The target is a metallopeptidase from Archaea.

Target sequence: MVIAYEPAPDVKRRLVELIAEQGFANVDPSKIYCFRSRGSKSERILARIWSFPKIWQMALFMPPRYVIEVLSERYDKLSKERQDNVLIHELKHIPKKFSGGLRTHHKENPKHLQK

Starting minibinder sequence: MEAEEEDYPPGSIPRKKRRAKNNLIMPALLKVLKEEAIENGSASQAILDLMDYLIARNKRIAAELEEELQ

Folding the sequences together gives this model.
Amino acid sequence: MVIAYEPAPDVKRRLVELIAEQGFANVDPSKIYCFRSRGSKSERILARIWSFPKIWQMALFMPPRYVIEVLSERYDKLSKERQDNVLIHELKHIPKKFSGGLRTHHKENPKHLQK
Amino acid sequence: MEAEEEDYPPGSIPRKKRRAKNNLIMPALLKVLKEEAIENGSASQAILDLMDYLIARNKRIAAELEEELQ
């Protein structure tokens, strides 16, 4: 089975709006690319975020970039409100420095309540 | 290089499967970047050729990894 990817400009437009509305000042929208995937076997995953590999950045003289993949079979069926929440969640994984890495677990703990 | 996130990812996906998926998404990204560079006139022919090589190489590697995981 082959997973097919295609650009998702509708997702990109919404993501750019959410970046501004939700205050993701660290995120450069011109460096985020959105794709729709088809053929995934997953029944539970709605989206993924990927980073452009460092070695490709160096070989091609390109700065860091991120890809947000929405899994078409499930994501496209969500209400717009739920789609927004998925995208906001993915944006939270981008480091404050926009460094080309991904933050995985900084924060199930540190963001917790400090009381 | 990999996709990272704790409450999003499939959590239990083996590293080989995540590498295979990364190698399929990266050719798709490179195709978009190549199209942008052509439209903007911003990349030398050498860079465009390298992008073509990387696209083809990563597709081949992803197909080989997908076969191994089945």

All structures and outcomes here were computed rather than measured, with each variant judged by the score of its predicted interface.

## Round 1: E4R

E4R left the score about level with the starting design, which remained the baseline. In the binder's N-terminal loop, E4 had only grazed target T104. Arginine reversed the charge and the pose shifted, but the new side chain found no steady partner.

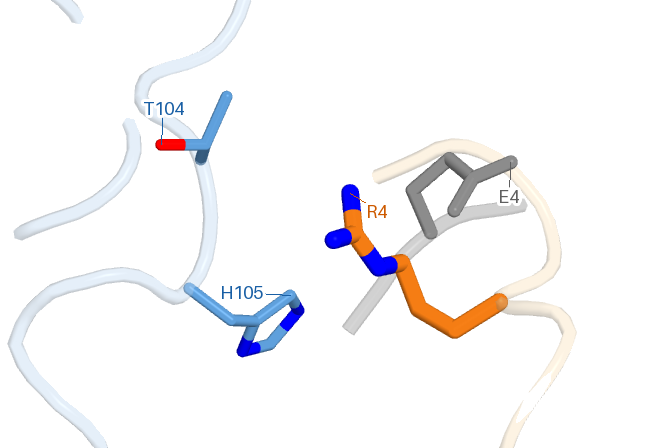
E4R near target T104 and H105, with the old binder overlaid on the new pose, the old side chain gray, the new one orange and target residues blue. The close-ups each come from a single predicted structure, whose polar contacts are dashed; only those that persist from model to model count as bonds in the text.

## Round 2: E6A

E6A made no real difference to the score and was not kept. This loop glutamate had brushed target H93 and T104, whereas alanine held no lasting contact. The pose shifted and binder M26 reached target W50, with no net benefit.

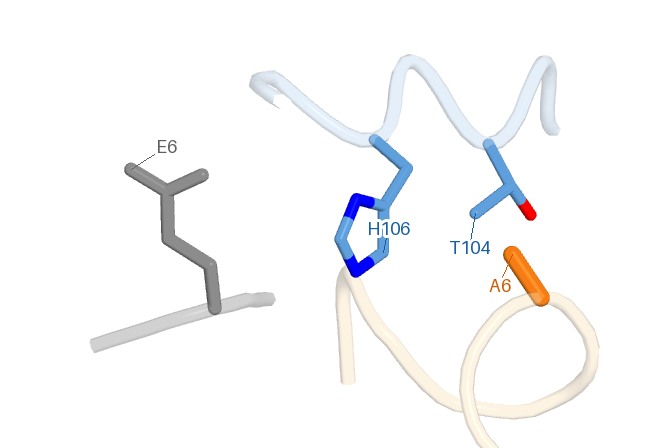
E6A near target T104 and H106, with the old binder overlaid on the new pose.

## Round 3: R18F

R18F was far superior by the score and became the baseline. R18, in the binder's first helix, had lacked a steady partner. Phenylalanine settled against target W50, as did binder M26 in the shifted pose. An aromatic ring suits tryptophan's broad, mostly nonpolar surface, so fuller burial of W50 probably explained the gain.

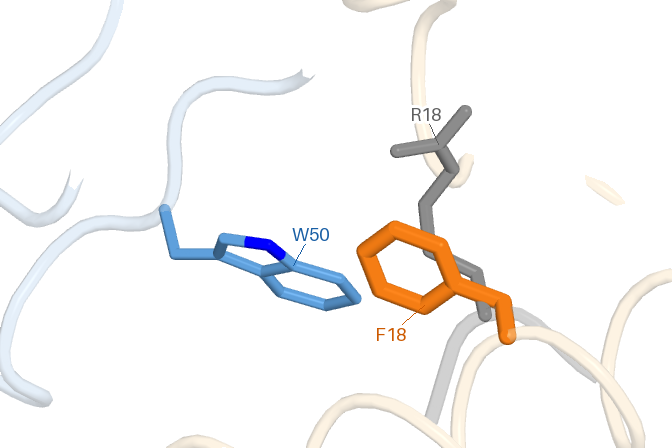
R18F beside target W50.

## Round 4: E2N + N58Y

By the score, E2N + N58Y was inferior to the baseline and was dropped. Binder position 2 had no steady contact before or after. In the second helix, N58 had rested against target W56, and tyrosine hydrogen-bonded to it instead. Binder M26 and L30 lost their packing with W56, and binder K21 with target R48. The larger ring may have disturbed the fit around W56, but neither mutation was tested alone.

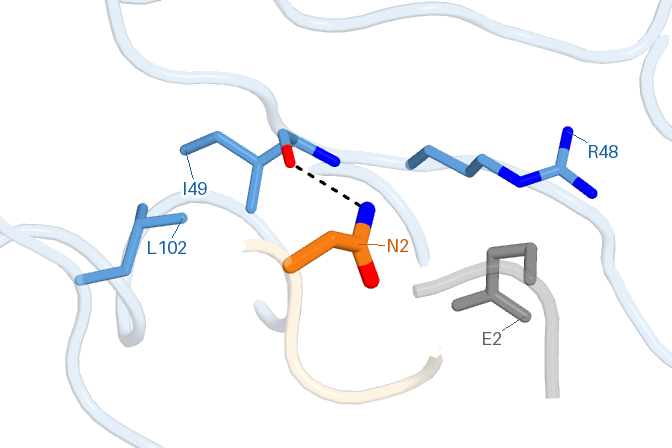
E2N near target R48, I49 and L102, with the old binder overlaid on the new pose.

## Round 5: L50W

L50W scored as inferior, so leucine stayed. Both side chains reached from the second helix to target A59 and L60, but the pose moved with tryptophan. Its extra bulk found no new partner and may have pushed the helix out of a close fit.

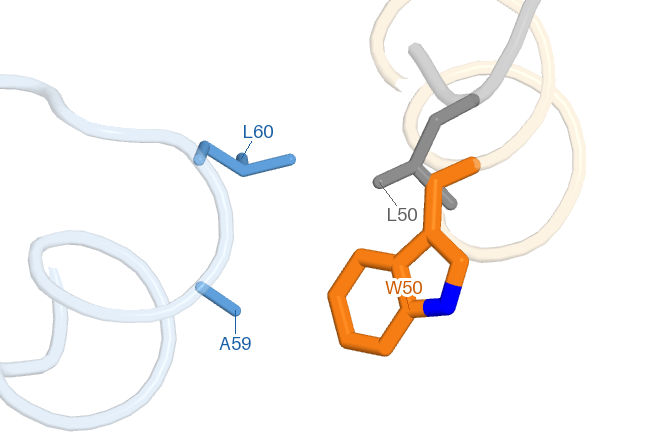
L50W beside target A59 and L60.

## Round 6: L29W

The L29W variant was inferior by the score and was set aside. In the first helix, L29 had nestled against target Y33, F52 and V67. Tryptophan kept these and added target F35, S51, R65 and Y66, but binder I25 lost target V67 and E69. The large ring apparently made its contacts at a neighbor's expense.

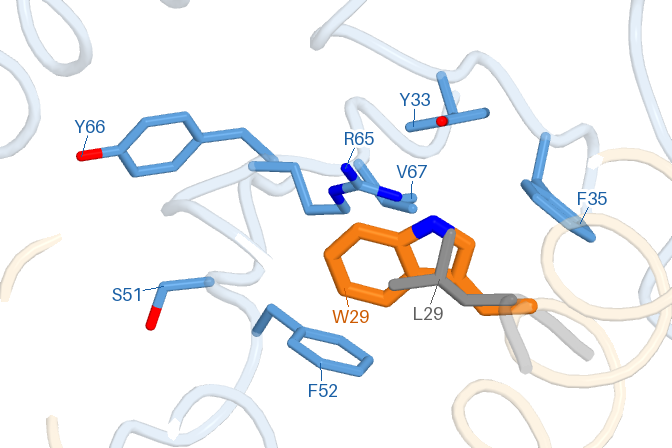
L29W among target Y33, F35, S51, F52, R65, Y66 and V67.

## Round 7: E2A

E2A proved superior by the score and joined R18F in the baseline. Where glutamate had made no steady contact, alanine tucked against target H93 and L102. Next door, binder M1 gained packing with target I45 and backbone-to-backbone hydrogen bonds with target A47 and I49. A small, uncharged side chain probably let the N-terminus lie close enough to pair with this target strand.

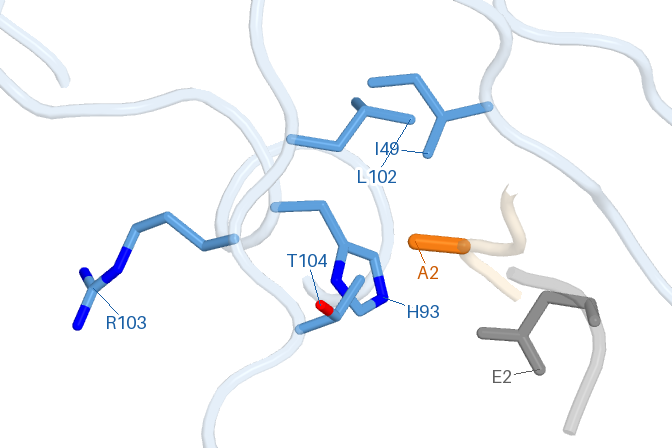
E2A near target I49, H93 and L102, with the old binder overlaid on the new pose.

## Round 8: A2Y

With A2Y, the design was inferior by the score, and alanine was retained. Tyrosine still met target H93 but traded target L102 for I49. This suggested a site better shaped for a methyl group than for a ring.

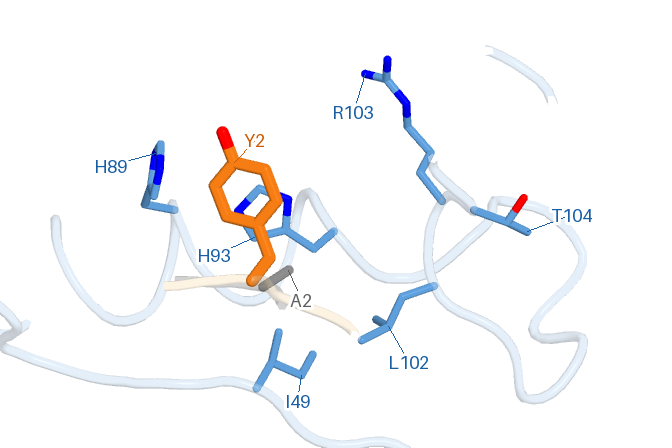
A2Y among target I49, H89, H93 and L102.

## Round 9: I25W

I25W was far inferior by the score and was discarded. From the first helix, I25 had contacted target Y5, W50, V67 and E69. Tryptophan lost E69, the pose shifted, and binder M1 lost both its packing with target I45 and its backbone bonds to target A47 and I49. New contacts, binder M26 with target F52 and binder E66 with target V2, did not compensate. Bulk here seemed to unseat the N-terminus as well.

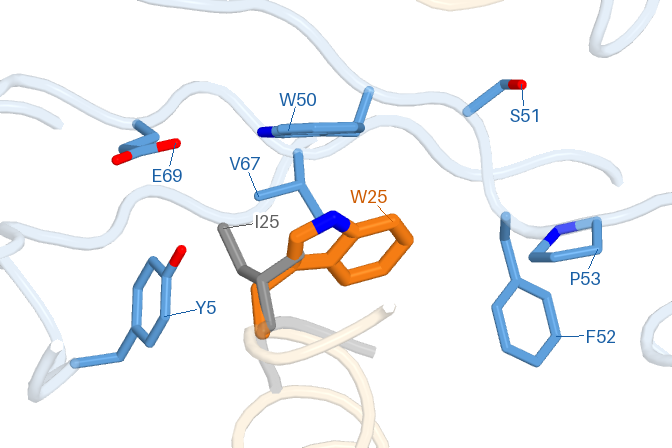
I25W among target Y5, W50, V67 and E69.

## Round 10: L30F

The score placed L30F as inferior, leaving the baseline unchanged. Phenylalanine preserved this first-helix position's contacts with target F52 and W56 and added target L60. However, binder M26 came away from target W50, P53 and W56. As with L29W, enlarging a leucine appeared to displace the residue one helical turn earlier.

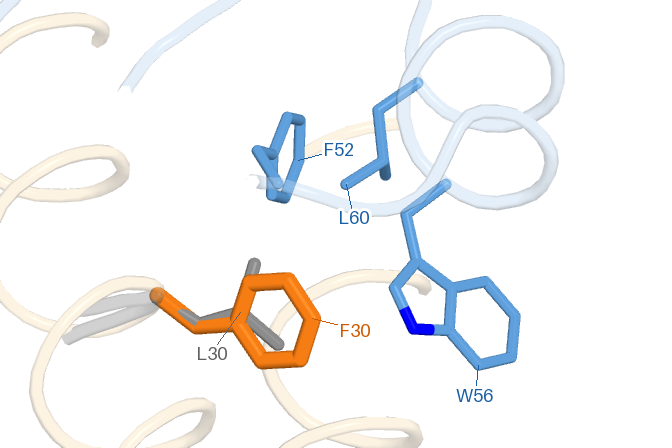
L30F beside target F52, W56 and L60.

## Round 11: M1S + K21R

M1S + K21R scored on a par with the baseline and was not adopted. Serine gave up methionine's packing with target I45 but kept the backbone hydrogen bonds to target A47, I49 and E90, which need no particular side chain. In the first helix, R21 lay against target R48 and W50 as lysine had, but lost target I3.

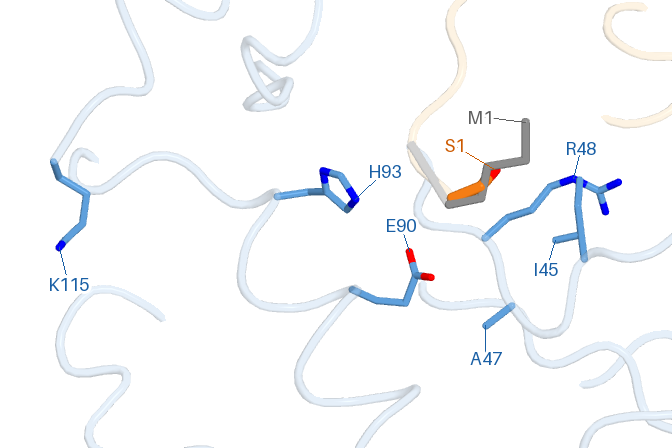
M1S near target I45, A47, R48 and E90.

## Round 12: K21R

K21R alone left the score essentially unchanged, so lysine stayed. Both residues touched target I3, R48 and W50, and both placed a positive charge near the positive R48. The swap thus preserved the packing and presumably any repulsion too.

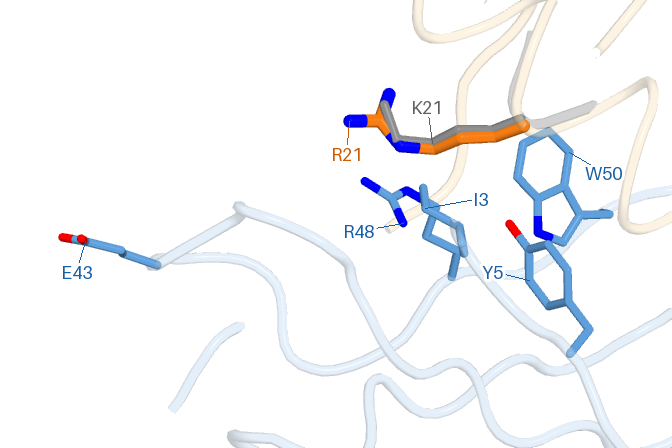
K21R among target I3, E43, R48 and W50.

## Round 13: L29F + E36S

L29F + E36S came out far inferior by the score, and neither was kept. Phenylalanine retained target Y33, F52 and V67 and added target F35 and R65, while binder M26 lost target P53. Farther along the first helix, E36 had both packed against and hydrogen-bonded to target Y33, and the shorter serine did neither. Crowding at position 29, the missing bond, or both could have been responsible.

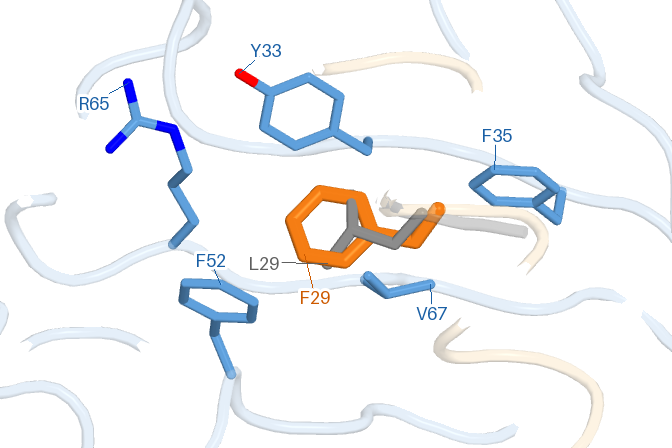
L29F among target Y33, F35, F52, R65 and V67.

## Round 14: E4T + E36L

By the score, E4T + E36L was far inferior, and the baseline stood. Binder E4 had only skimmed target L102, whereas E36 had made a hydrogen bond to target Y33 that a leucine side chain cannot form. The variant could not be placed reliably, so its contacts were unknown. Together with the previous round, this pointed to a role for E36, although it was never mutated alone.

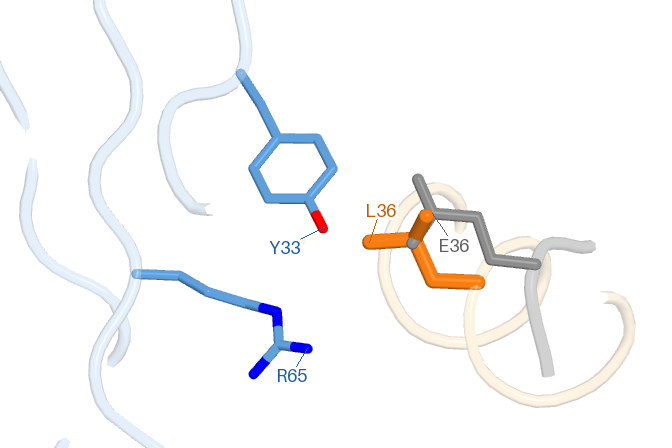
E36L near target Y33 and R65, with the variant overlaid on the earlier design's pose.

## Round 15: L24G

L24G roughly tied with the baseline by the score and was not carried forward. In the first helix, leucine had leaned on target Y5, which glycine hardly reached. Binder K21 also lost target I3, and binder M26 lost target P53. These contacts apparently contributed little here.

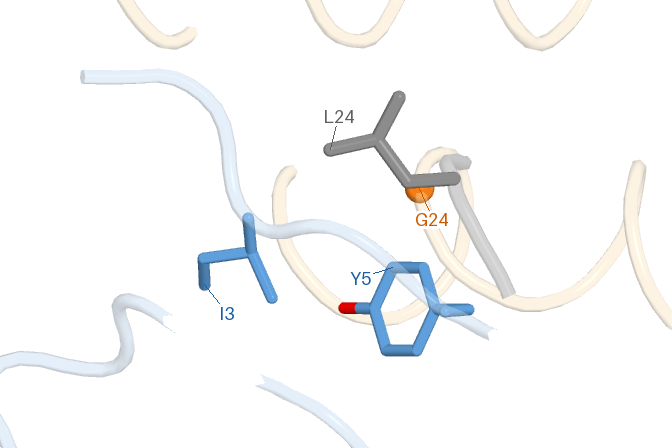
L24G beside target I3 and Y5.

## Round 16: E4R + A20F

E4R + A20F was superior by the score, and both entered the baseline. Arginine turned a glancing contact with target L102 into packing against L102 and T104. In the first helix, where A20 had no steady partner, phenylalanine reached the nonpolar target I3. Binder A3 gained packing with target R48 and W50 and a backbone bond to target I49, while binder K21 stopped packing against R48.

Longer strand pairing and added nonpolar contact were both plausible causes. E4R had been neutral in round 1, but that was before the N-terminus paired with the target, so the credit could not go to A20F alone.

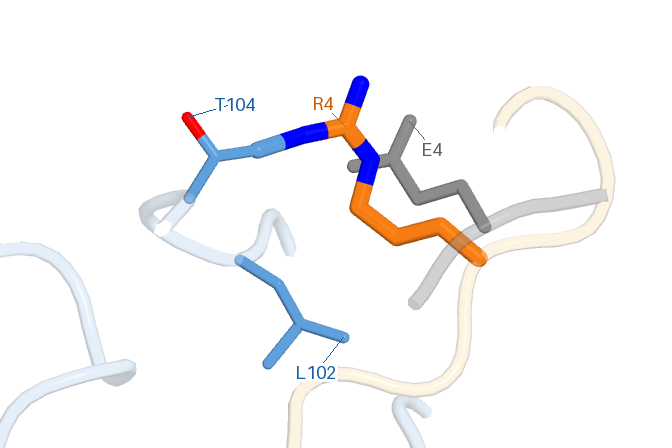
E4R beside target L102 and T104.

## Round 17: M1G

After M1G the score was about the same, and methionine stayed. Glycine lost the packing with target I45 and R48 but held the backbone hydrogen bonds to target A47, I49 and E90. As with serine, this suggested that position 1 contributed mainly through its backbone.

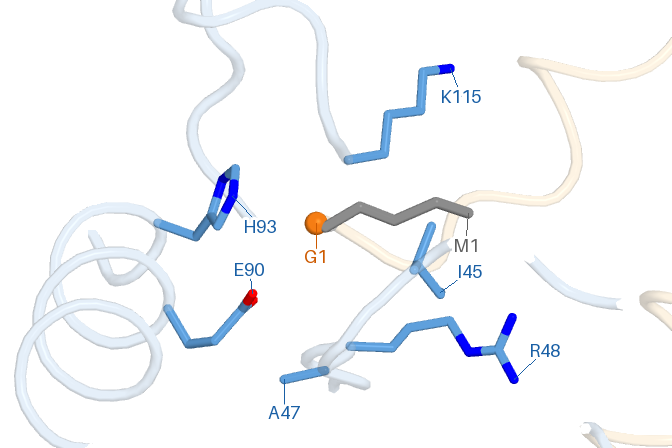
M1G near target I45, A47, R48 and E90.

## The best design and what the predictions favor

The best design carried E2A + E4R + R18F + A20F. It was far superior to the start by the score, and its interface was predicted with confidence.

Final sequence: MAAREEDYPPGSIPRKKFRFKNNLIMPALLKVLKEEAIENGSASQAILDLMDYLIARNKRIAAELEEELQ

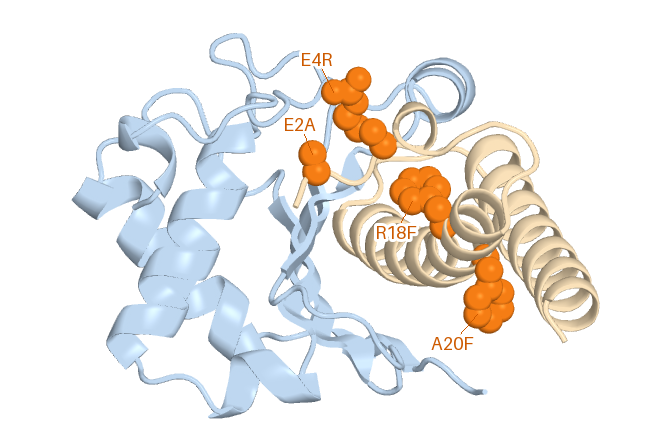
The final complex, with the target pale blue, the binder pale orange and the side chains changed from the start as orange spheres.

The predictions favor a binder whose N-terminal backbone pairs with the target strand at A47 and I49. Binder position 1 tolerated a smaller side chain, while position 2 did best with alanine against target H93 and L102. In the first helix, they favor an aromatic ring at position 18 against target W50. Binder F20, on target I3, and R4, on target L102 and T104, were favored as a pair.

The modelled core calls for medium-sized aliphatic side chains: binder I25, L29 and L30 across the target surface around Y33, W50, F52 and V67, and binder L50 against target A59 and L60. Keeping binder E36 as a hydrogen-bond partner for target Y33 also looks prudent. The predictions argue against aromatic replacements at binder positions 25, 29, 30 and 50, even when they touch more of the target. Added rings featured in superior designs only at helix positions that had lacked a steady contact.